Q: My starting design is an antibody Fv against a helix-turn-helix type 11 domain-containing protein from Flavobacteriaceae. How does it sit?

Target: MDIRVINKIHERILKESTGTPKELAYALNVSERTVYNYIKFMRLELKAPIIYNRIKDTYEYETICNINFIHIESF

Starting design: VH: QVQLKESGPGLVQPSQTLSLTCTVSGFSLTDHGVNWVRQATGRGLEWMGGVLSSTYISYNSALKSRLTITRDTSKSQVFLKMHSLQSEDTATYYCAREPNGFLGSDYGLDAWGQGTTVTVSS VL: DIQMTQSPASLSASLGETVTIECRASEDIRNELAWYQQKPGKSPQLLIYNADNLATGVPSRFSGSGSGTQYSLKINSLQSEDVASYFCQHSRKGRLTFGGGTKLELK

Computed backbone of the complex, before any changes:
Amino acid sequence: MDIRVINKIHERILKESTGTPKELAYALNVSERTVYNYIKFMRLELKAPIIYNRIKDTYEYETICNINFIHIESF
Amino acid sequence: QVQLKESGPGLVQPSQTLSLTCTVSGFSLTDHGVNWVRQATGRGLEWMGGVLSSTYISYNSALKSRLTITRDTSKSQVFLKMHSLQSEDTATYYCAREPNGFLGSDYGLDAWGQGTTVTVSS
Amino acid sequence: DIQMTQSPASLSASLGETVTIECRASEDIRNELAWYQQKPGKSPQLLIYNADNLATGVPSRFSGSGSGTQYSLKINSLQSEDVASYFCQHSRKGRLTFGGGTKLELK
Repeated sequence: MDIRVINKIHERILKESTGTPKELAYALNVSERTVYNYIKFMRLELKAPIIYNRIKDTYEYETICNINFIHIESF
Repeated sequence: QVQLKESGPGLVQPSQTLSLTCTVSGFSLTDHGVNWVRQATGRGLEWMGGVLSSTYISYNSALKSRLTITRDTSKSQVFLKMHSLQSEDTATYYCAREPNGFLGSDYGLDAWGQGTTVTVSS
Repeated sequence: DIQMTQSPASLSASLGETVTIECRASEDIRNELAWYQQKPGKSPQLLIYNADNLATGVPSRFSGSGSGTQYSLKINSLQSEDVASYFCQHSRKGRLTFGGGTKLELK
């Protein structure tokens, strides 16, 4: 799983502007299957409250979701 | 094992409200959607509506004005309530699972209840 | 709304024949199409999803094909247990619509 892709998906979900799985795949330059794999990972492993809105054609968060990546600094 | 079972009254009077319950087991309603489909005797299948989350419920436009679908995820139950019944509403009512409903994928309705027959008396 | 036209409405075929059932959508449904089998007195069962993927436990003599507005279900080497009604169904735009069905009978 590429963290940069997860973050791009997360930001689009926050804006409720992902489009359909096919449209999101096109925007990310990946396959639909890759989108499904990322959505599954985010929901099942990261516990993100992702739902799909079939009326608006977008992924959304059902409840407030923050995904934070920590900086790792060398000393 | 995935199972769905419809329950409710077998006979209802015209103009009354139908209330049906779909009880599911072997999967979580937080992860999978449930749709209601009905079939009049000797007729085709008609999608009524479906629920993916407490927020996202979709309805057949022809039924939307009198149809409410809800769920209780803690009880593993999905409910159908339809007002203003008429003889044309006599049918077998099915509930069916939409797997991984949160994915927005087209995986079809992969598990079906046995159906419950509802007769609207004349 | 997207309309689904399924043909033929009924079909008679002999054991071992190959049969094809057609489903046409009024607009592009992007392979968001499923096929169901319903045996007399039973609930429908999923055969094909996403136009061409076999559902779990479905014999390989069943296959789906098509794209855009035109889709087909093919049954190779017809068996007696294949006597059923068959339905296509799209899931575009948050709505599910079934075709009118095809009743398959043995000659």

A: All structures and binding effects here are predictions, not experimental findings. Numbering is sequential along each chain; HC and LC mark the binder's heavy and light chains, and unprefixed residues are the target's.

In CDR-H3, HC F102, HC L103 and HC S105 cover a helix bearing Y36, I39, K40 and R43. HC T30 and HC D31 also hold R43, while CDR-H2 meets I51, N53, E60 and E62. HC E98 and LC G94 engage the loop residue R54, and LC R30 pairs with E23.

Q: After LC G94S, does the binder bind more or less avidly?

A: Less avidly, the predictions suggest. This CDR-L3 glycine hydrogen-bonds to R54, backbone to backbone, and the serine design has no reliable placement. The loop may need a conformation that glycine adopts most easily.

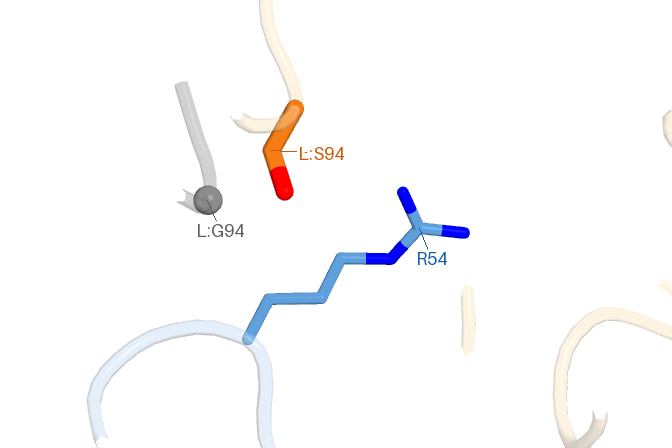
LC G94S near R54, with the old side chain gray, the new one orange and target residues blue. These views use one predicted model apiece and draw its polar contacts as dashes; the text counts only contacts that most of the models share.

Q: Is binding preserved with HC F102L?

A: No, predicted binding is greatly reduced. Phenylalanine rests against I39, K40 and R43, whereas leucine yields no dependable complex. It probably covers too little of the helix.

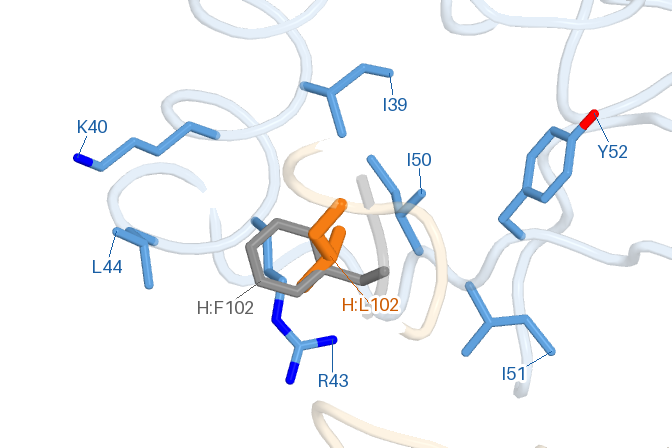
HC F102L with I39, K40, R43 and neighbouring target residues.

Q: Is HC E98D with LC R30S likely to be harmful?

A: Yes, it is expected to be very harmful. The original residues form salt bridges with R54 and E23, respectively, and the new arrangement is uncertain. Aspartate has less reach and serine has no charge, so either replacement could be responsible.

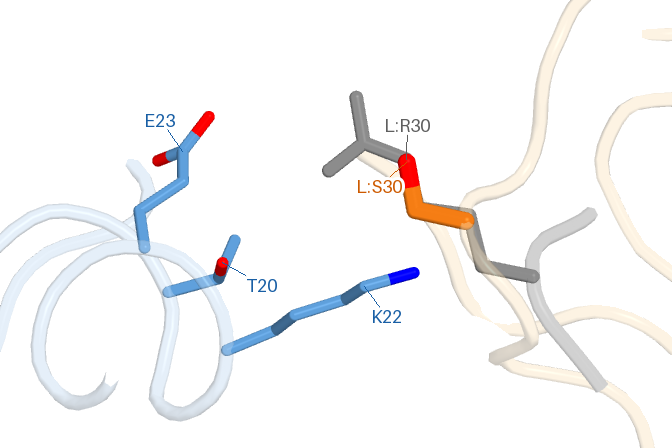
LC R30S near T20, K22 and E23.

Q: Would HC L52K disrupt binding?

A: Yes, modelled binding is severely disrupted. This CDR-H2 leucine only grazes Y52, and the lysine design finds no convincing fit. A positive charge near R54 may be unwelcome.

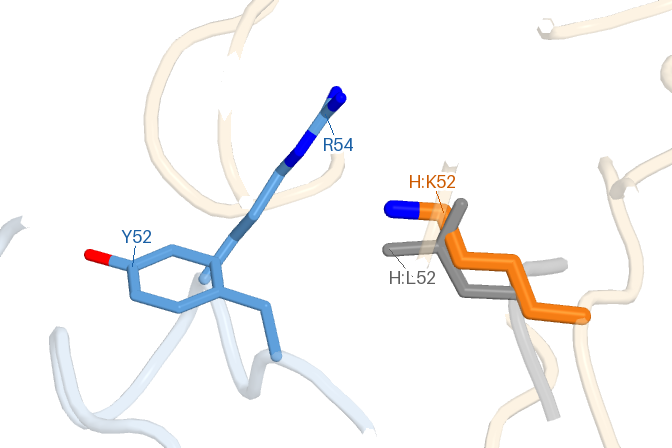
HC L52K beside Y52 and R54.

Q: What does HC F102W do to complex formation?

A: Complex formation is predicted to be favoured, and this design becomes the reference, the one subsequent replacements build on. Tryptophan keeps the contacts with I39, K40 and R43 and adds L44. Its larger ring system plausibly buries more of the helix's nonpolar surface.

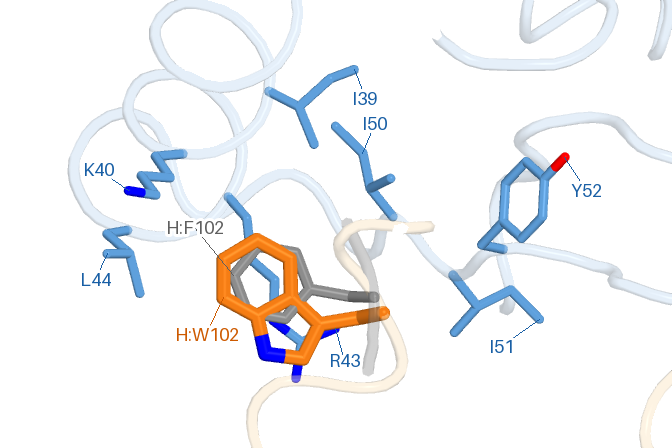
HC F102W with target residues including I39, K40, R43 and L44.

Q: Can you tell me whether HC G101Q with LC L96N damages the interface?

A: The pair is predicted to benefit binding, and both join the reference. HC Q101 makes a backbone-to-backbone hydrogen bond with Y52, which glycine only brushed. LC N96 gives up leucine's faint contact with R54, while HC Y56 gains packing against E60. Neither replacement can be credited alone.

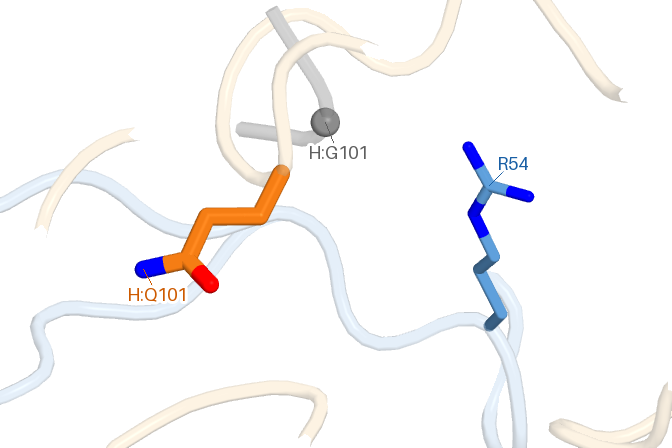
HC G101Q shown with R54.

Q: Does HC G104N make binding more or less avid?

A: Far less avid, by prediction. Glycine lies lightly against P21, Y36, Y52 and Y59. Asparagine presses on Y52, and LC R30 regains its starting salt bridge with E23, but HC S54 loses a hydrogen bond to E62. A side chain in this tight spot may shift the binder.

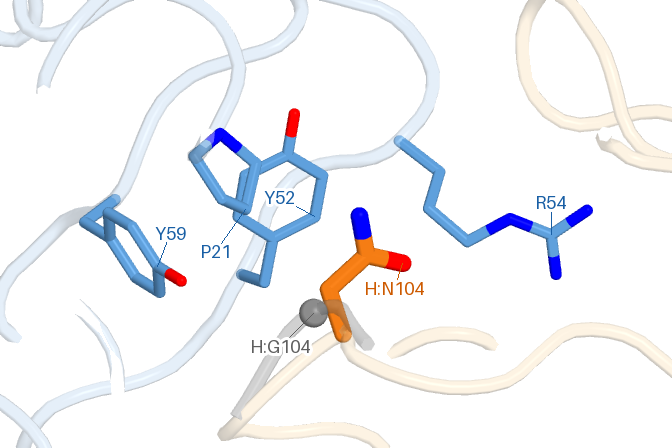
HC G104N among P21, Y52, R54 and Y59.

Q: Does binding survive HC G104S?

A: Computed binding drops sharply. Glycine's light contacts give way to a complex too uncertain to interpret, suggesting that even serine is too bulky or restricts the loop.

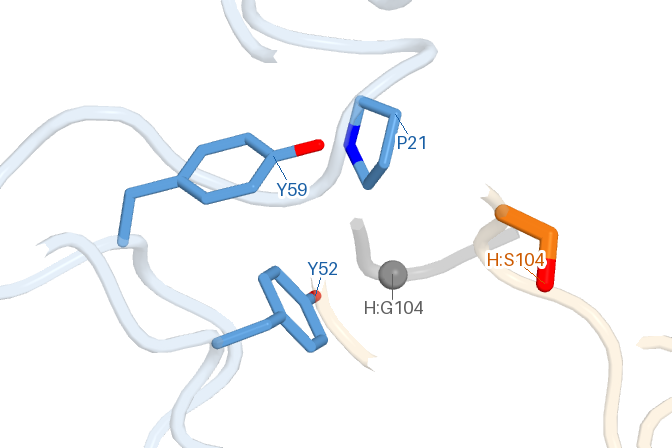
HC G104S laid onto the earlier design's pose, near P21, Y52 and Y59.

Q: Is HC Q101G with HC W102F likely to hurt?

A: Yes, the predicted loss is large. The backbone bond to Y52 disappears, and the smaller ring keeps I39 and R43 but loses K40 and L44. HC Y56 also lets go of I51 and N53, so the pair's effect seems to spread beyond CDR-H3.

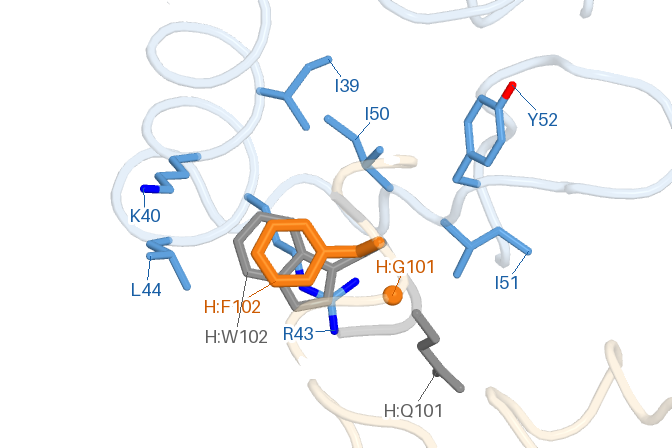
HC W102F and HC Q101G with target residues including I39, K40, R43, L44 and Y52.

Q: Would LC R30F disrupt binding?

A: Yes, badly, according to the predictions. In the reference this CDR-L1 arginine pairs with D57. Phenylalanine finds no lasting contact, and LC R92 loses its own bridge to D57. These acidic surroundings appear to favour positive charge.

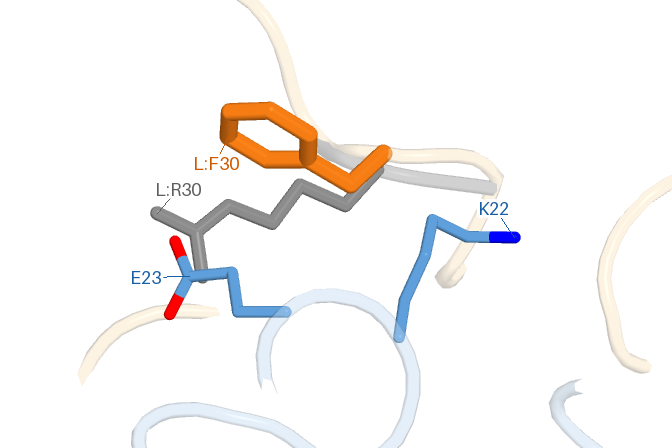
LC R30F near K22 and E23, with the old binder laid onto the new pose.

Q: What is the outcome of HC S105R for complex formation?

A: It is predicted to be favourable, so arginine enters the reference. Like serine, it lies against Y36. Meanwhile LC R30 switches from D57 to E23, and HC Q101 loses its backbone-to-backbone bond with Y52. Arginine can stack its charged group on an aromatic ring, though the contacts alone do not explain the gain.

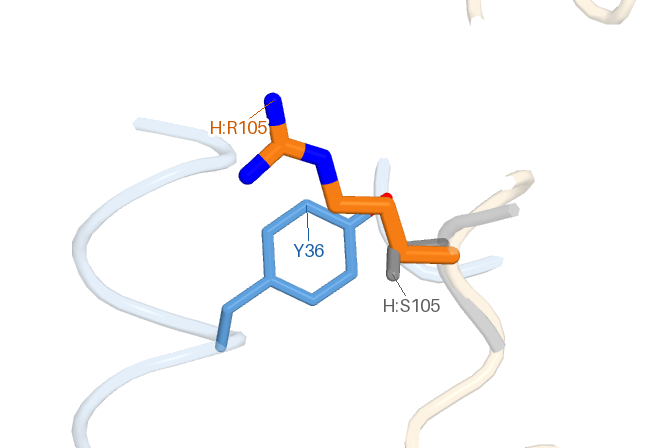
HC S105R beside Y36.

Q: Can you say whether HC G104W with LC N96W damages the interface?

A: Binding is expected to suffer greatly. The glycine skims P21, Y36, Y52 and Y59, and the asparagine now just reaches R54. With both tryptophans, no clear binding arrangement emerges. Crowding is plausible at either site.

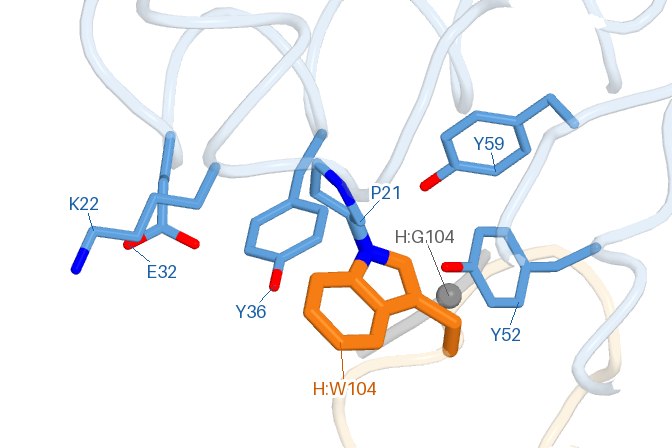
HC G104W among P21, K22, E32, Y36, Y52 and Y59.

Q: After HC L103K, is binding more or less avid?

A: Much less avid, as modelled. Leucine nestles against Y36, I39 and K40 and makes a backbone hydrogen bond to Y59, while the lysine design cannot be placed with certainty. Burying a charge in that largely nonpolar site is probably costly.

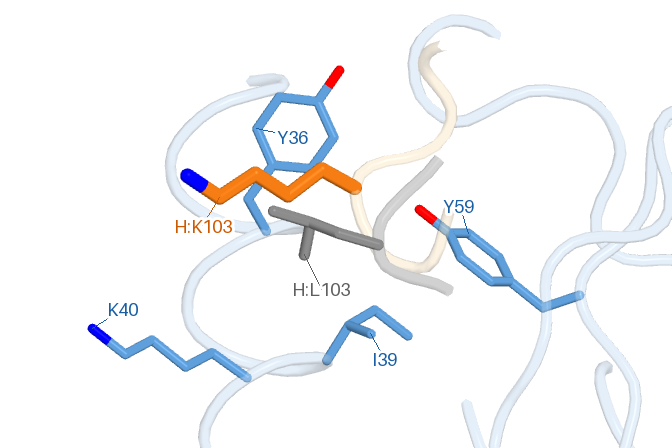
HC L103K with Y36, I39, K40 and Y59.

Q: Is binding preserved with HC W102F alone?

A: No, predicted binding falls steeply. Tryptophan spans I39, K40, R43 and L44, but phenylalanine retains only R43, and LC R30 loses its bridge to E23. This supports the value of the larger ring.

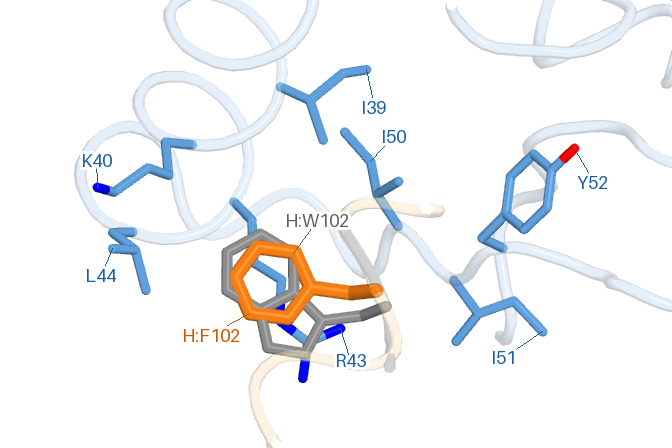
HC W102F with I39, K40, R43, L44 and nearby target residues.

Q: Is HC I57Y likely to be harmful?

A: No, it is predicted to be about neutral, and the reference keeps isoleucine. That residue makes no sustained contact and tyrosine merely brushes I55, so the position seems peripheral.

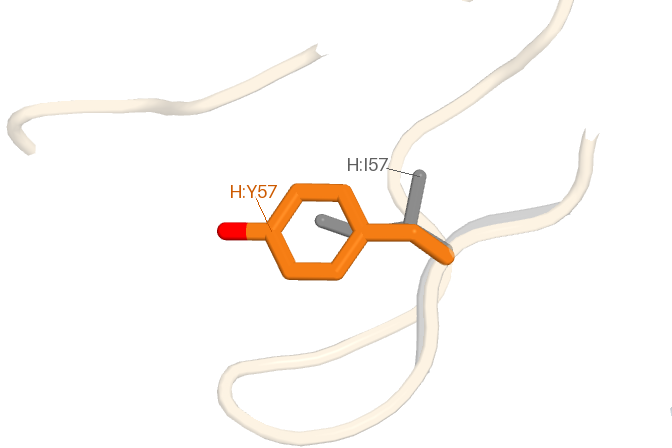
HC I57Y, with no target residue close enough to draw.

Q: Would HC W102Y disrupt binding?

A: Yes, computed binding weakens. Tyrosine holds I39 and R43 but misses K40 and L44. A hydroxyl apparently cannot stand in for tryptophan's second ring.

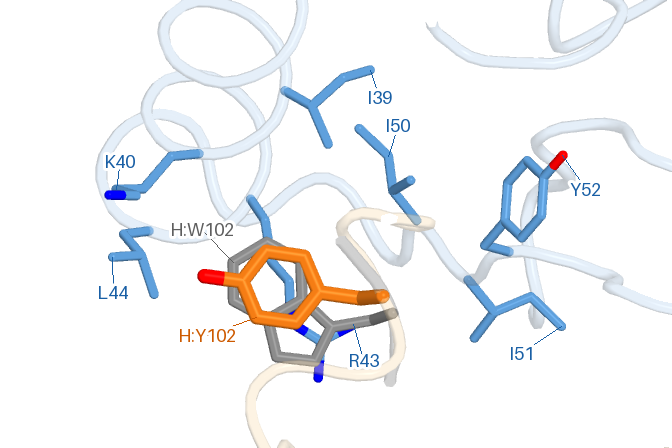
HC W102Y with target residues including I39, K40, R43 and L44.

Q: How does LC G94I affect complex formation?

A: It is predicted to be strongly disfavoured. Isoleucine trades glycine's backbone bond to R54 for packing against R54 and I55. HC Y107 gains contact with R54 and LC R30 bridges to D57, but LC R95 loses its backbone bond to R54. Packing of HC S53 against I51 and HC Y56 against E60 also goes. As with serine, a side chain may distort the loop, and the added contacts seem not to compensate.

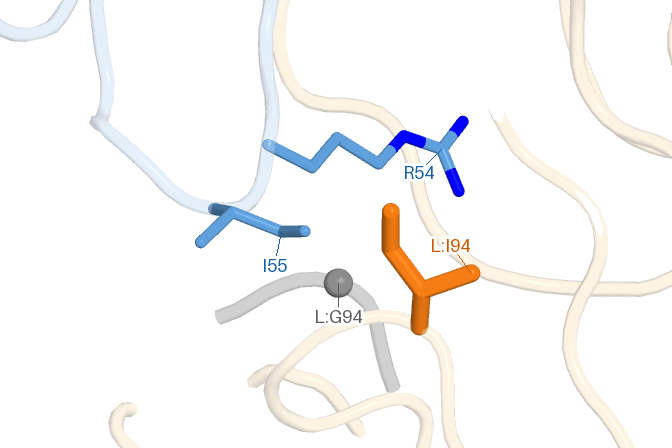
LC G94I beside R54 and I55.

Q: Which design comes out best overall?

A: The one carrying HC G101Q, HC F102W, HC S105R and LC L96N. It is predicted to bind far better than the start, with a confidently modelled interface.

Final design: VH: QVQLKESGPGLVQPSQTLSLTCTVSGFSLTDHGVNWVRQATGRGLEWMGGVLSSTYISYNSALKSRLTITRDTSKSQVFLKMHSLQSEDTATYYCAREPNQWLGRDYGLDAWGQGTTVTVSS VL: DIQMTQSPASLSASLGETVTIECRASEDIRNELAWYQQKPGKSPQLLIYNADNLATGVPSRFSGSGSGTQYSLKINSLQSEDVASYFCQHSRKGRNTFGGGTKLELK

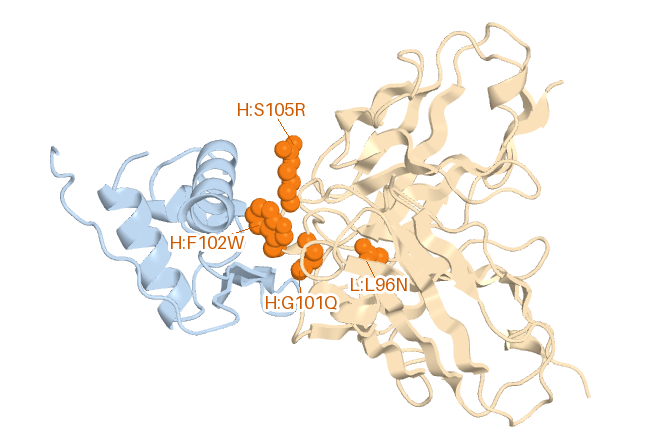
The whole final complex, with the target pale blue, the binder pale orange and side chains that differ from the start as orange spheres.

Q: What does this target want from a binder?

A: The predictions favour broad CDR-H3 packing on the target helix: tryptophan at HC 102 reaching L44, nonpolar leucine at HC 103, and arginine at HC 105 against Y36. HC Q101, which hydrogen-bonds to the backbone of Y52 in the final design, is supported only in combination with LC N96.

Around this core, they favour complementary charges, with HC D31 at R43, HC E98 at R54, LC R30 at E23 and LC R92 at D57. Aromatic HC Y56 lies across I51, N53 and E60. Of these, only LC R30 is varied alone, so the case for the others rests mainly on modelled contacts.

They also favour keeping glycine at HC 104 and LC 94, where close approach or backbone shape seems to matter more than added packing. The things to avoid are side chains at those glycines, smaller residues at HC 102, lysine at HC 52 or HC 103, and losing the positive charge at LC 30.